# Side chain by side chain: a minibinder for a polyketide cyclase

The target was a polyketide cyclase from a Deltaproteobacteria bacterium.

Target sequence: MSFSDYHFTTHWKIQAAPEAIYRVLKDGHRYQEWWKPAYVRTEKIGEKKVRALVRALLPYTLKFTTELIREQPPRELELRSTGELEGRGLWVLTPDEGATDVHFYWDVRANKRLLRWLSFLLKPVFKRNHDWVMRQGEPLLQEEVRRRGG

Starting binder: NPEFERALRRFIRRWLVRRALRRGLFGGADDDESFRRALEAADDDDGASWAEYQERYPFLNLSALDEEDEEEFMRELAEFLRRWREEHQ

Co-folded model of the target and the binder:
């Protein structure tokens, strides 16, 4: 396993039905509307493809494209990432007494020369950048689901 | 380590500002004034000031580096890390 390979797991608890959450998570091109400041720009570039610019704690902006490669609504949503982060992401939604446990599995490799060097020298900081992005996402997802009437 | 992370961010921000001056990237009538203001923003522990500057000056971002600048950045980063370890060990 390369030092530029990352395997992140995140758990959120969202007060909404899985169907409402799934619809928000599937609309990747709208992440710039609610998942701020982390998602700087999201642009639909194909039926199931979104180009993303994601801000990190360090002064750099990650560029990658996600493609929906498997959909099992309302429970699973699987993505493939290409670009500066290359690999796969999987959202898993499990109902729990009127709420939903949301797990996100993010298995990626840093694909740009500078990012590989940063990963080698600063791996704990890169993990913290990811955690910062995801910690913001939980309350923002909760708010967005409510705004959409879920 | 929050102290290290703050020091690292400040180092990176200052490096980007100095690079911008060396490359003539500010593009204004008064590069010295733009440089001084950006340097003050780089030293500000409150990230709001820096975020404003990155929006106005997109080149203040590691993602904007060409290959030559990336190599120079990595050399200076390695030196920063060496000095940090010496001063905090």
């Amino acid at each position: 396993m390369s030092f530029s390979d990352y395997h992140f797991t995140t758990h959120w608890k969202i007060q909404a039905a899985p169907e409402a959450i799934y619809r928000v998570l599937k609309d990747g091109h709208r992440y710039q509307e609610w998942w701020k400041p982390a998602y700087v720009r999201t642009e639909k570039i194909g039926e199931k493809k979104v180009r993303a610019l994601v801000r990190a704690l360090l002064p750099y902006t990650l560029k990658f494209t996600t493609e929906l490669i498997r959909e099992q609504p309302p429970r699973e949503l699987e993505l493939r990432s290409t670009g500066e982060l290359e690999g796969r992401g999987l959202w898993v939604l499990t109902p729990d007494e009127g709420a939903t446990d949301v797990h996100f599995y993010w298995d990626v490799r840093a694909n740009k020369r500078l990012l590989r060097w940063l990963s080698f020298l600063l791996k704990p900081v890169f993990k913290r950048n990811h955690d910062w992005v995801m910690r913001q996402g939980e309350p923002l997802l909760q708010e967005e689901v409510r705004r959409r009437g879920g | 380590n929050p102290e290290f992370e703050r020091a690292l961010r400040r180092f990176i921000r200052r490096w980007l500002v100095r690079r911008a001056l060396r490359r003539g990237l500010f593009g204004g009538a008064d590069d010295d004034e733009s440089f001084r203001r950006a340097l003050e923003a780089a030293d500000d522990d409150d990230g709001a000031s820096w975020a404003e500057y990155q929006e106005r000056y997109p080149f203040l971002n590691l993602s904007a580096l060409d290959e030559e600048d990336e190599e120079e950045f990595m050399r200076e980063l390695a030196e920063f890390l060496r000095r940090w370890r010496e001063e905090h060990q």

All structures and changes in binding described here came from a computational model that judged predicted interfaces; none was measured.

## Helix 4 and the loop leading into it

The first trial put lysine in place of Glu71, in the binder's helix 4, and scored level with the starting design, which remained the reference. The glutamate had formed a salt bridge with the target's Arg113. Lysine found no lasting partner, while the binder's Glu67 settled against that arginine, perhaps making up for the loss.

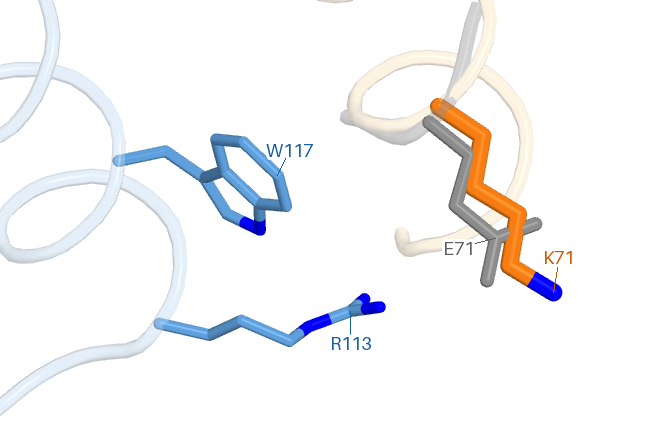
Lysine (orange) in place of the binder's Glu71 (gray), with the target's Arg113 and Trp117 in blue. Only one of the repeated predictions is pictured each time, with dashes for its possible hydrogen bonds; the text goes by what most predictions agree on, which may be fewer bonds.

Next came glutamine in place of Ser63, tyrosine in place of Glu67 and isoleucine in place of Leu81. Together they scored below the reference. In the binder's loop, Ser63 had hydrogen-bonded to the backbone of target Thr61; in helix 4, Glu67 had grazed target Arg113 and Leu81 had rested on target Leu121. The variant could not be placed reliably, and no single swap could be blamed.

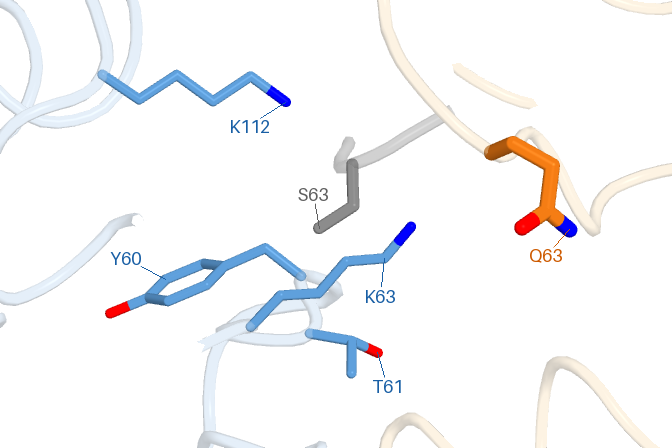
Glutamine in place of Ser63, overlaid on the reference pose, with target Tyr60, Thr61, Lys63 and Lys112.

With phenylalanine in place of Met74, the binder scored below the reference. This helix 4 methionine had lain across a hydrophobic patch formed by the target's Leu114, Trp117 and Leu121. A rigid ring may fit that patch less easily than a flexible chain, though the variant's pose was too uncertain to show it.

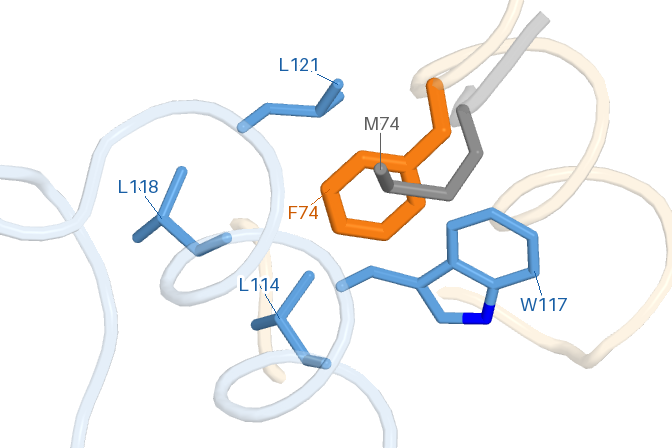
Phenylalanine in place of Met74, with target Leu114, Trp117, Leu118 and Leu121.

A trial combining arginine in place of Gln54, leucine in place of Asn61 and asparagine in place of Ser63 scored below the reference. Gln54, in helix 3, had only brushed the target's Pro59. The binder's loop residue Asn61 had leaned on target Tyr60 and, like Ser63, hydrogen-bonded to target Thr61. Leucine's side chain cannot make such bonds, a plausible cost, but the swaps were made together and gave no dependable pose.

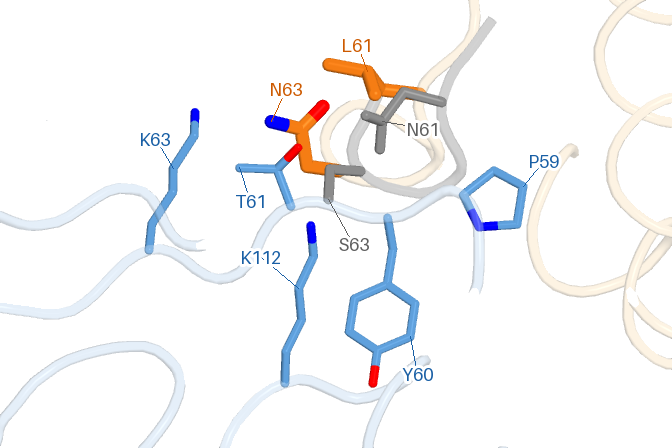
Leucine in place of Asn61 and asparagine in place of Ser63, overlaid on the reference pose, with target Pro59, Tyr60 and Thr61.

Tryptophan in place of Ser63, tried alone, scored below the reference. It removed the small hydroxyl group that had reached the backbone of target Thr61, and the model no longer settled on a binding position. A bulky ring may be hard to house where the two chains run so close.

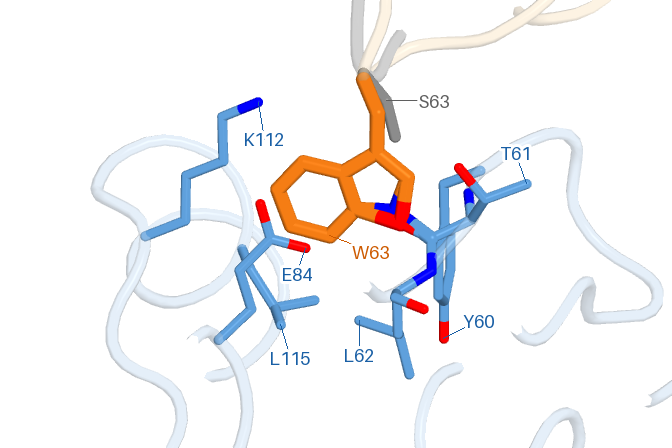
Tryptophan in place of Ser63, with target residues including Tyr60, Thr61 and Lys112.

Back in helix 4, glutamine in place of Glu71 scored below the reference. A neutral amide cannot keep the salt bridge to target Arg113, but lysine had given up that bridge at no evident cost. With no trustworthy pose for this variant, the contacts did not explain the difference.

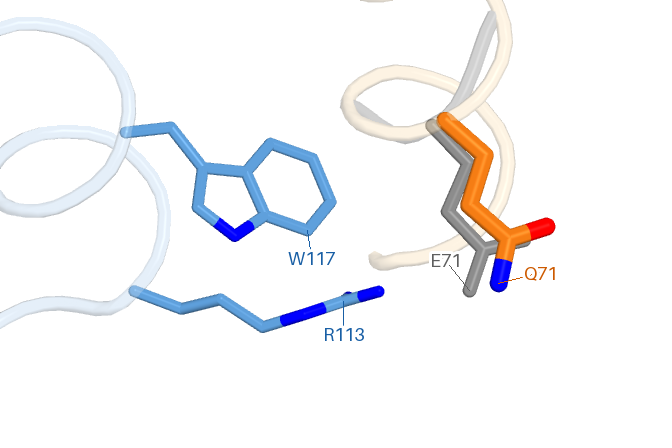
Glutamine in place of Glu71, overlaid on the reference pose, with target Arg113 and Trp117.

The design with serine in place of Phe73 scored below the reference. From helix 4, the phenyl ring had pressed against the target's Leu114. The new arrangement was uncertain, but a small polar side chain would probably leave that leucine less well covered.

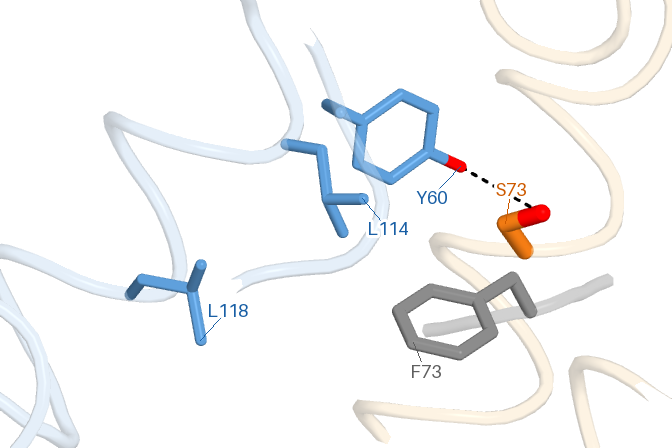
Serine in place of Phe73, with target Tyr60, Leu114 and Leu118.

## Helix 1 and the binder's loop

Alanine in place of Leu8, in helix 1, scored far above the reference. The leucine had sat against target Leu122, which alanine hardly reached. New contacts appeared elsewhere, however: the binder's Arg9 met target Leu57, and its Leu62 and Phe73 both met target Leu118. Trimming one side chain may have let the wider surface seat more closely. The Ala8 design became the reference.

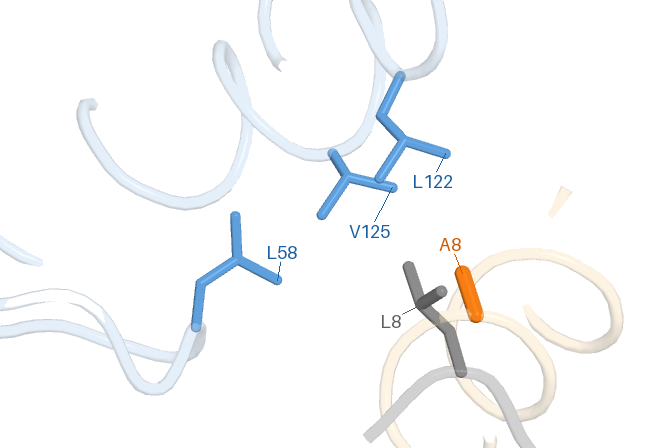
Alanine in place of Leu8, with target Leu58, Leu122 and Val125.

In the loop, proline in place of Leu65 scored far below this new reference. The leucine had only skimmed target Leu114, so lost packing seemed an insufficient reason. Proline restricts the backbone and lacks an amide hydrogen, and it may have distorted the loop, although no reliable pose was available to check.

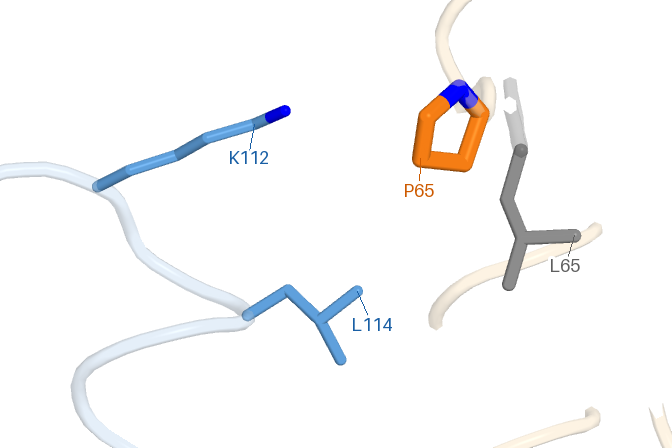
Proline in place of Leu65, overlaid on the reference pose, with target Lys112 and Leu114.

Another trial brought together methionine in place of Leu16, histidine in place of Asn61 and tyrosine in place of Phe73. It scored far below the reference. Leu16, in helix 1, had rested on target Pro59, Asn61 had engaged target Tyr60 and Thr61, and Phe73 had covered target Leu114 and Leu118. Tyrosine would add a polar hydroxyl near those leucines, but with separate regions altered and the pose unresolved, the cause stayed open.

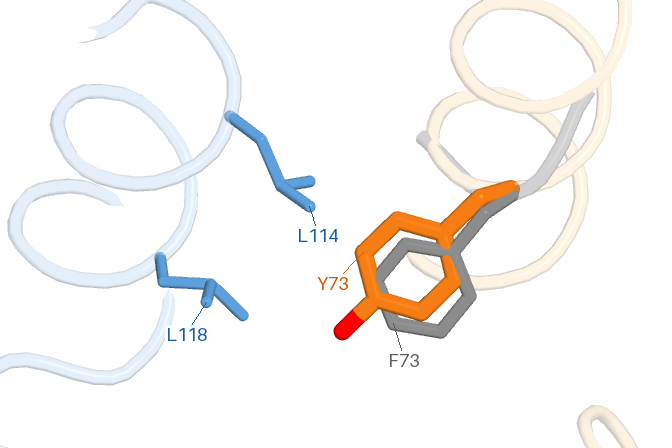
Tyrosine in place of Phe73, overlaid on the reference pose, with target Leu114 and Leu118.

With isoleucine in place of Leu60, the binder scored far below the reference. This loop leucine had made only glancing contact with target Pro59, and the variant could not be positioned with confidence, so the contacts offered little explanation. Isoleucine branches closer to the backbone, which might not suit the loop's shape.

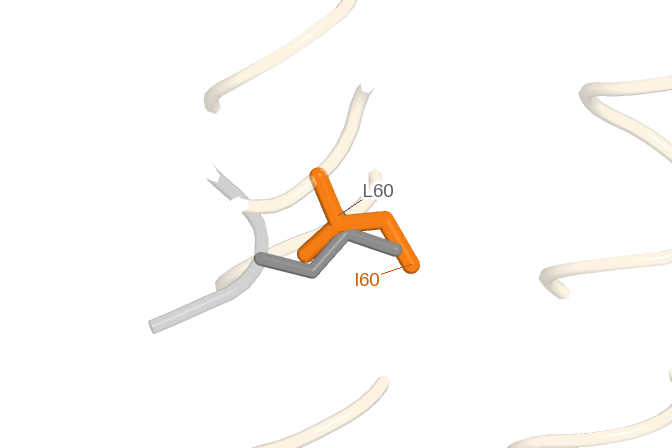
Isoleucine in place of the binder's Leu60, overlaid on the reference pose, with no target residue near enough to draw.

## The early turns of helix 1

Leucine in place of Arg9 scored above the reference. Arginine had touched the target's Leu57; leucine kept that contact and also reached target Leu58 and Val125. These nonpolar neighbours probably suited a hydrocarbon side chain better than a charged one, which is costly to remove from water. The reference now carried both Ala8 and Leu9.

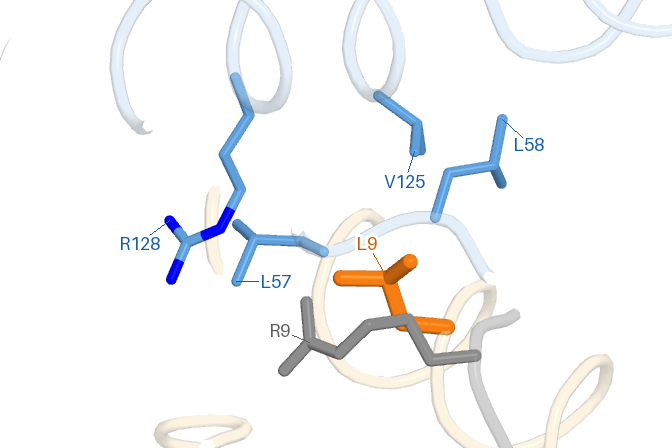
Leucine in place of Arg9, with target Leu57, Leu58, Val125 and Arg128.

Nearer the start of the helix, isoleucine in place of Phe4 scored about even with the reference. Phenylalanine had lain against target Leu122, whereas isoleucine made no consistent contact. The binder's Ala8 and Leu81 took up packing on Leu122, while its Leu9 lost target Val125 and its Leu62 lost target Leu118. Gains and losses apparently balanced, and Phe4 was retained.

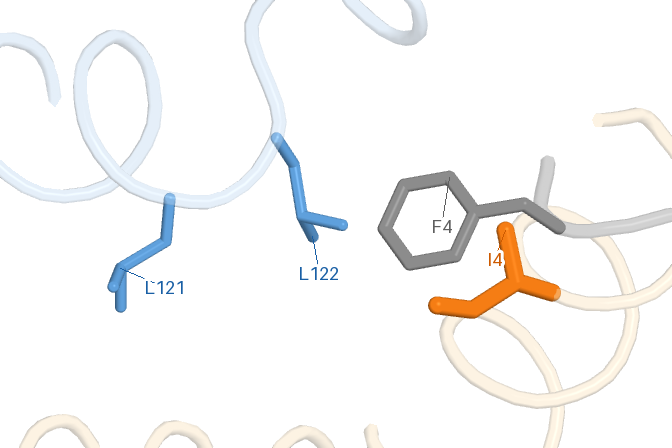
Isoleucine in place of Phe4, with target Leu121 and Leu122.

The trial of serine in place of Leu9 scored far below the reference. Where leucine had nestled among the target's Leu57, Leu58 and Val125, serine merely grazed the valine. Taken with the earlier arginine, this suggested that position 9 needed hydrophobic bulk, and that being uncharged was not enough.

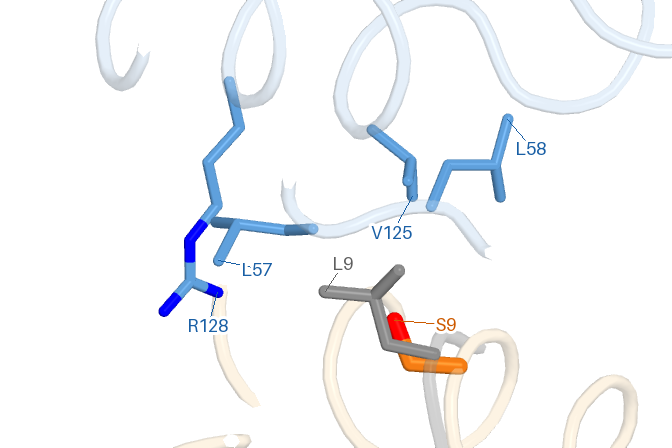
Serine in place of Leu9, with target Leu57, Leu58, Val125 and Arg128.

## Loop position 61 and the surrounding helices

Serine in place of Asn61 scored below the reference. It preserved the hydrogen bond to the backbone of target Thr61, but lost the bond to that threonine's side chain and the packing against target Tyr60. Serine was probably too short to do everything the amide had done.

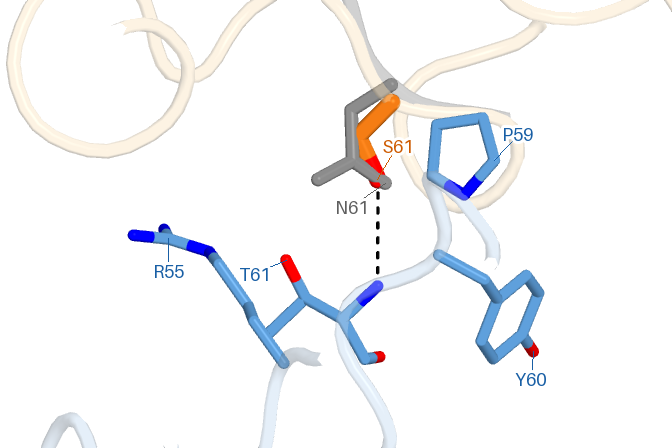
Serine in place of the binder's Asn61, with target Arg55, Pro59, Tyr60 and Thr61.

With methionine in place of Glu70, in helix 4, the design scored far below the reference. Both side chains lay against target Leu114, but other contacts shifted. The binder's Leu62 and Phe73 lost target Leu118, and its Arg6 drew near the like-charged target Arg128. Its Arg13 and Ala51 gained contacts with target Pro59 and Pro37, respectively. The binder may have tilted, giving up more than it gained.

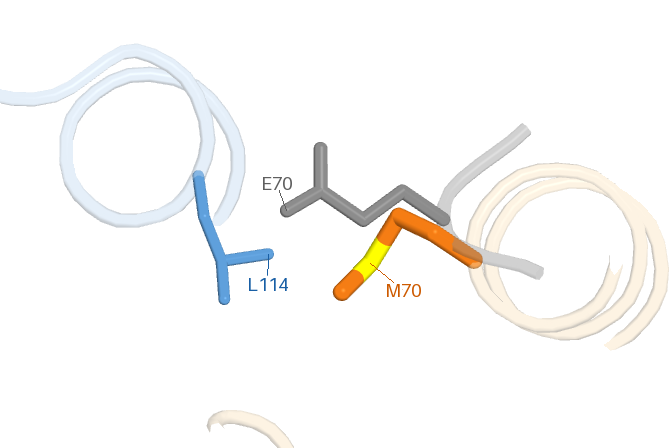
Methionine in place of Glu70, with target Leu114.

In helix 3, proline in place of Gly47 scored on a par with the reference. Glycine had had no regular partner, and the proline ring reached the target's Leu57. That extra contact brought no clear gain in predicted binding, and the swap was not carried forward.

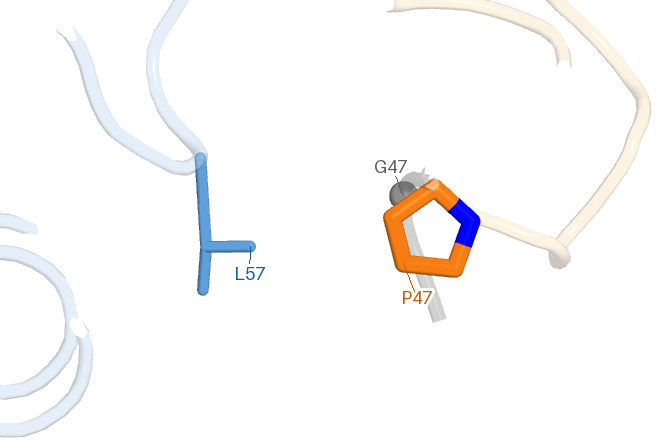
Proline in place of Gly47, with target Leu57.

Aspartate in place of Ala8, isoleucine in place of Leu9 and methionine in place of Glu71 were tried together, and scored far below the reference. Ala8 had lightly touched target Leu122 and Val125, Leu9 had filled the adjoining hydrophobic patch, and Glu71 by then scarcely reached target Arg113. A charge at position 8 would plausibly sit badly among nonpolar neighbours, but the pose was unreliable and the effects could not be separated.

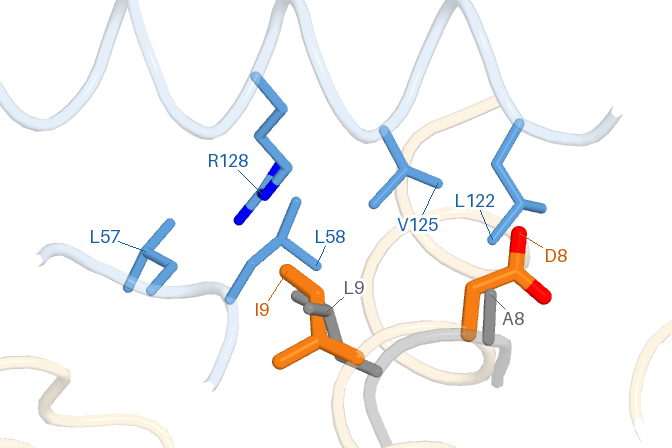
Isoleucine in place of Leu9 and aspartate in place of Ala8, with target Leu57, Leu58, Leu122, Val125 and Arg128.

Glutamate in place of Gly47, valine in place of Ala51 and aspartate in place of Asn61 were also tried together. This design scored above the reference and replaced it. Neither helix 3 position had held a steady contact before. Now Glu47 lay against target Leu57 and formed a salt bridge with target Arg128, while Val51 met target Pro37 and Trp132. In the loop, Asp61 kept asparagine's contacts with target Tyr60 and Thr61 and added a salt bridge to target Arg55.

Elsewhere, the binder's Arg13 gained target Pro59, but its Arg6 approached the positive target Arg128, its Leu62 lost target Leu118, and its Ser63 lost the hydrogen bond to target Thr61. The new charge pairs and packing presumably outweighed these costs, though no one swap could be credited.

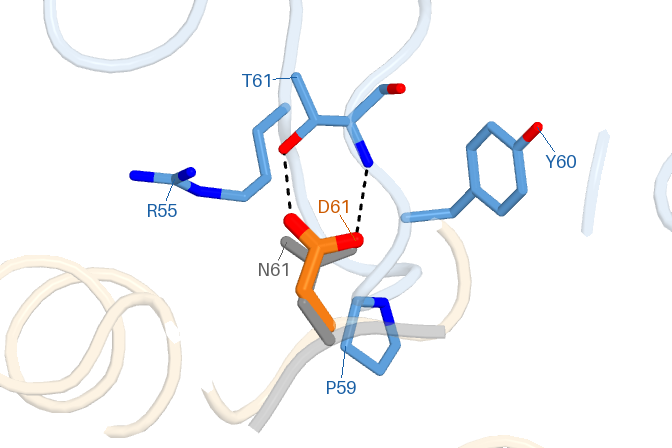
Aspartate in place of the binder's Asn61, with target Arg55, Pro59, Tyr60 and Thr61.

## The whole interface

The best design carried Ala8, Leu9, Glu47, Val51 and Asp61. It scored far above the starting binder, and its interface was predicted with confidence.

Final binder: NPEFERAALRFIRRWLVRRALRRGLFGGADDDESFRRALEAADDDDEASWVEYQERYPFLDLSALDEEDEEEFMRELAEFLRRWREEHQ

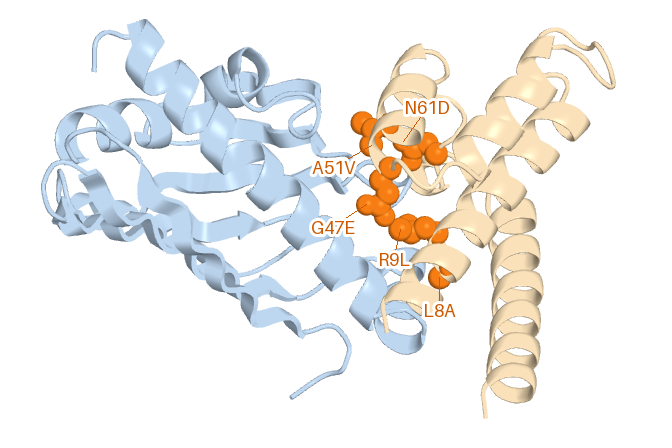
The final complex, with the target in pale blue, the binder in pale orange and the side chains that differ from the start as orange spheres.

The predictions favored a binder that covered the target's hydrophobic surface with side chains of well-matched size. In helix 1, that meant a small alanine at position 8 beside a leucine at 9, which reached target Leu57, Leu58 and Val125. In helix 4, Phe73 and Met74 between them covered target Leu114, Trp117 and Leu118. Glutamate was preferred to methionine at position 70, and in the final model it paired with target Arg113.

The binder's loop ran along target Pro59, Tyr60 and Thr61, held by a backbone hydrogen bond from its Leu62 and by asparagine or aspartate at position 61. Acidic side chains at 47 and 61, facing target Arg128 and Arg55, were favored as a set with valine at 51.

The swaps to avoid, by these predictions, were serine at binder positions 9, 61 or 73, a return to leucine at 8, phenylalanine at 74 and, for unclear reasons, glutamine at 71. The loop called for particular care: tryptophan at 63 was disfavored, and isoleucine at 60 or proline at 65 strongly so, even though the leucines they replaced had hardly touched the target.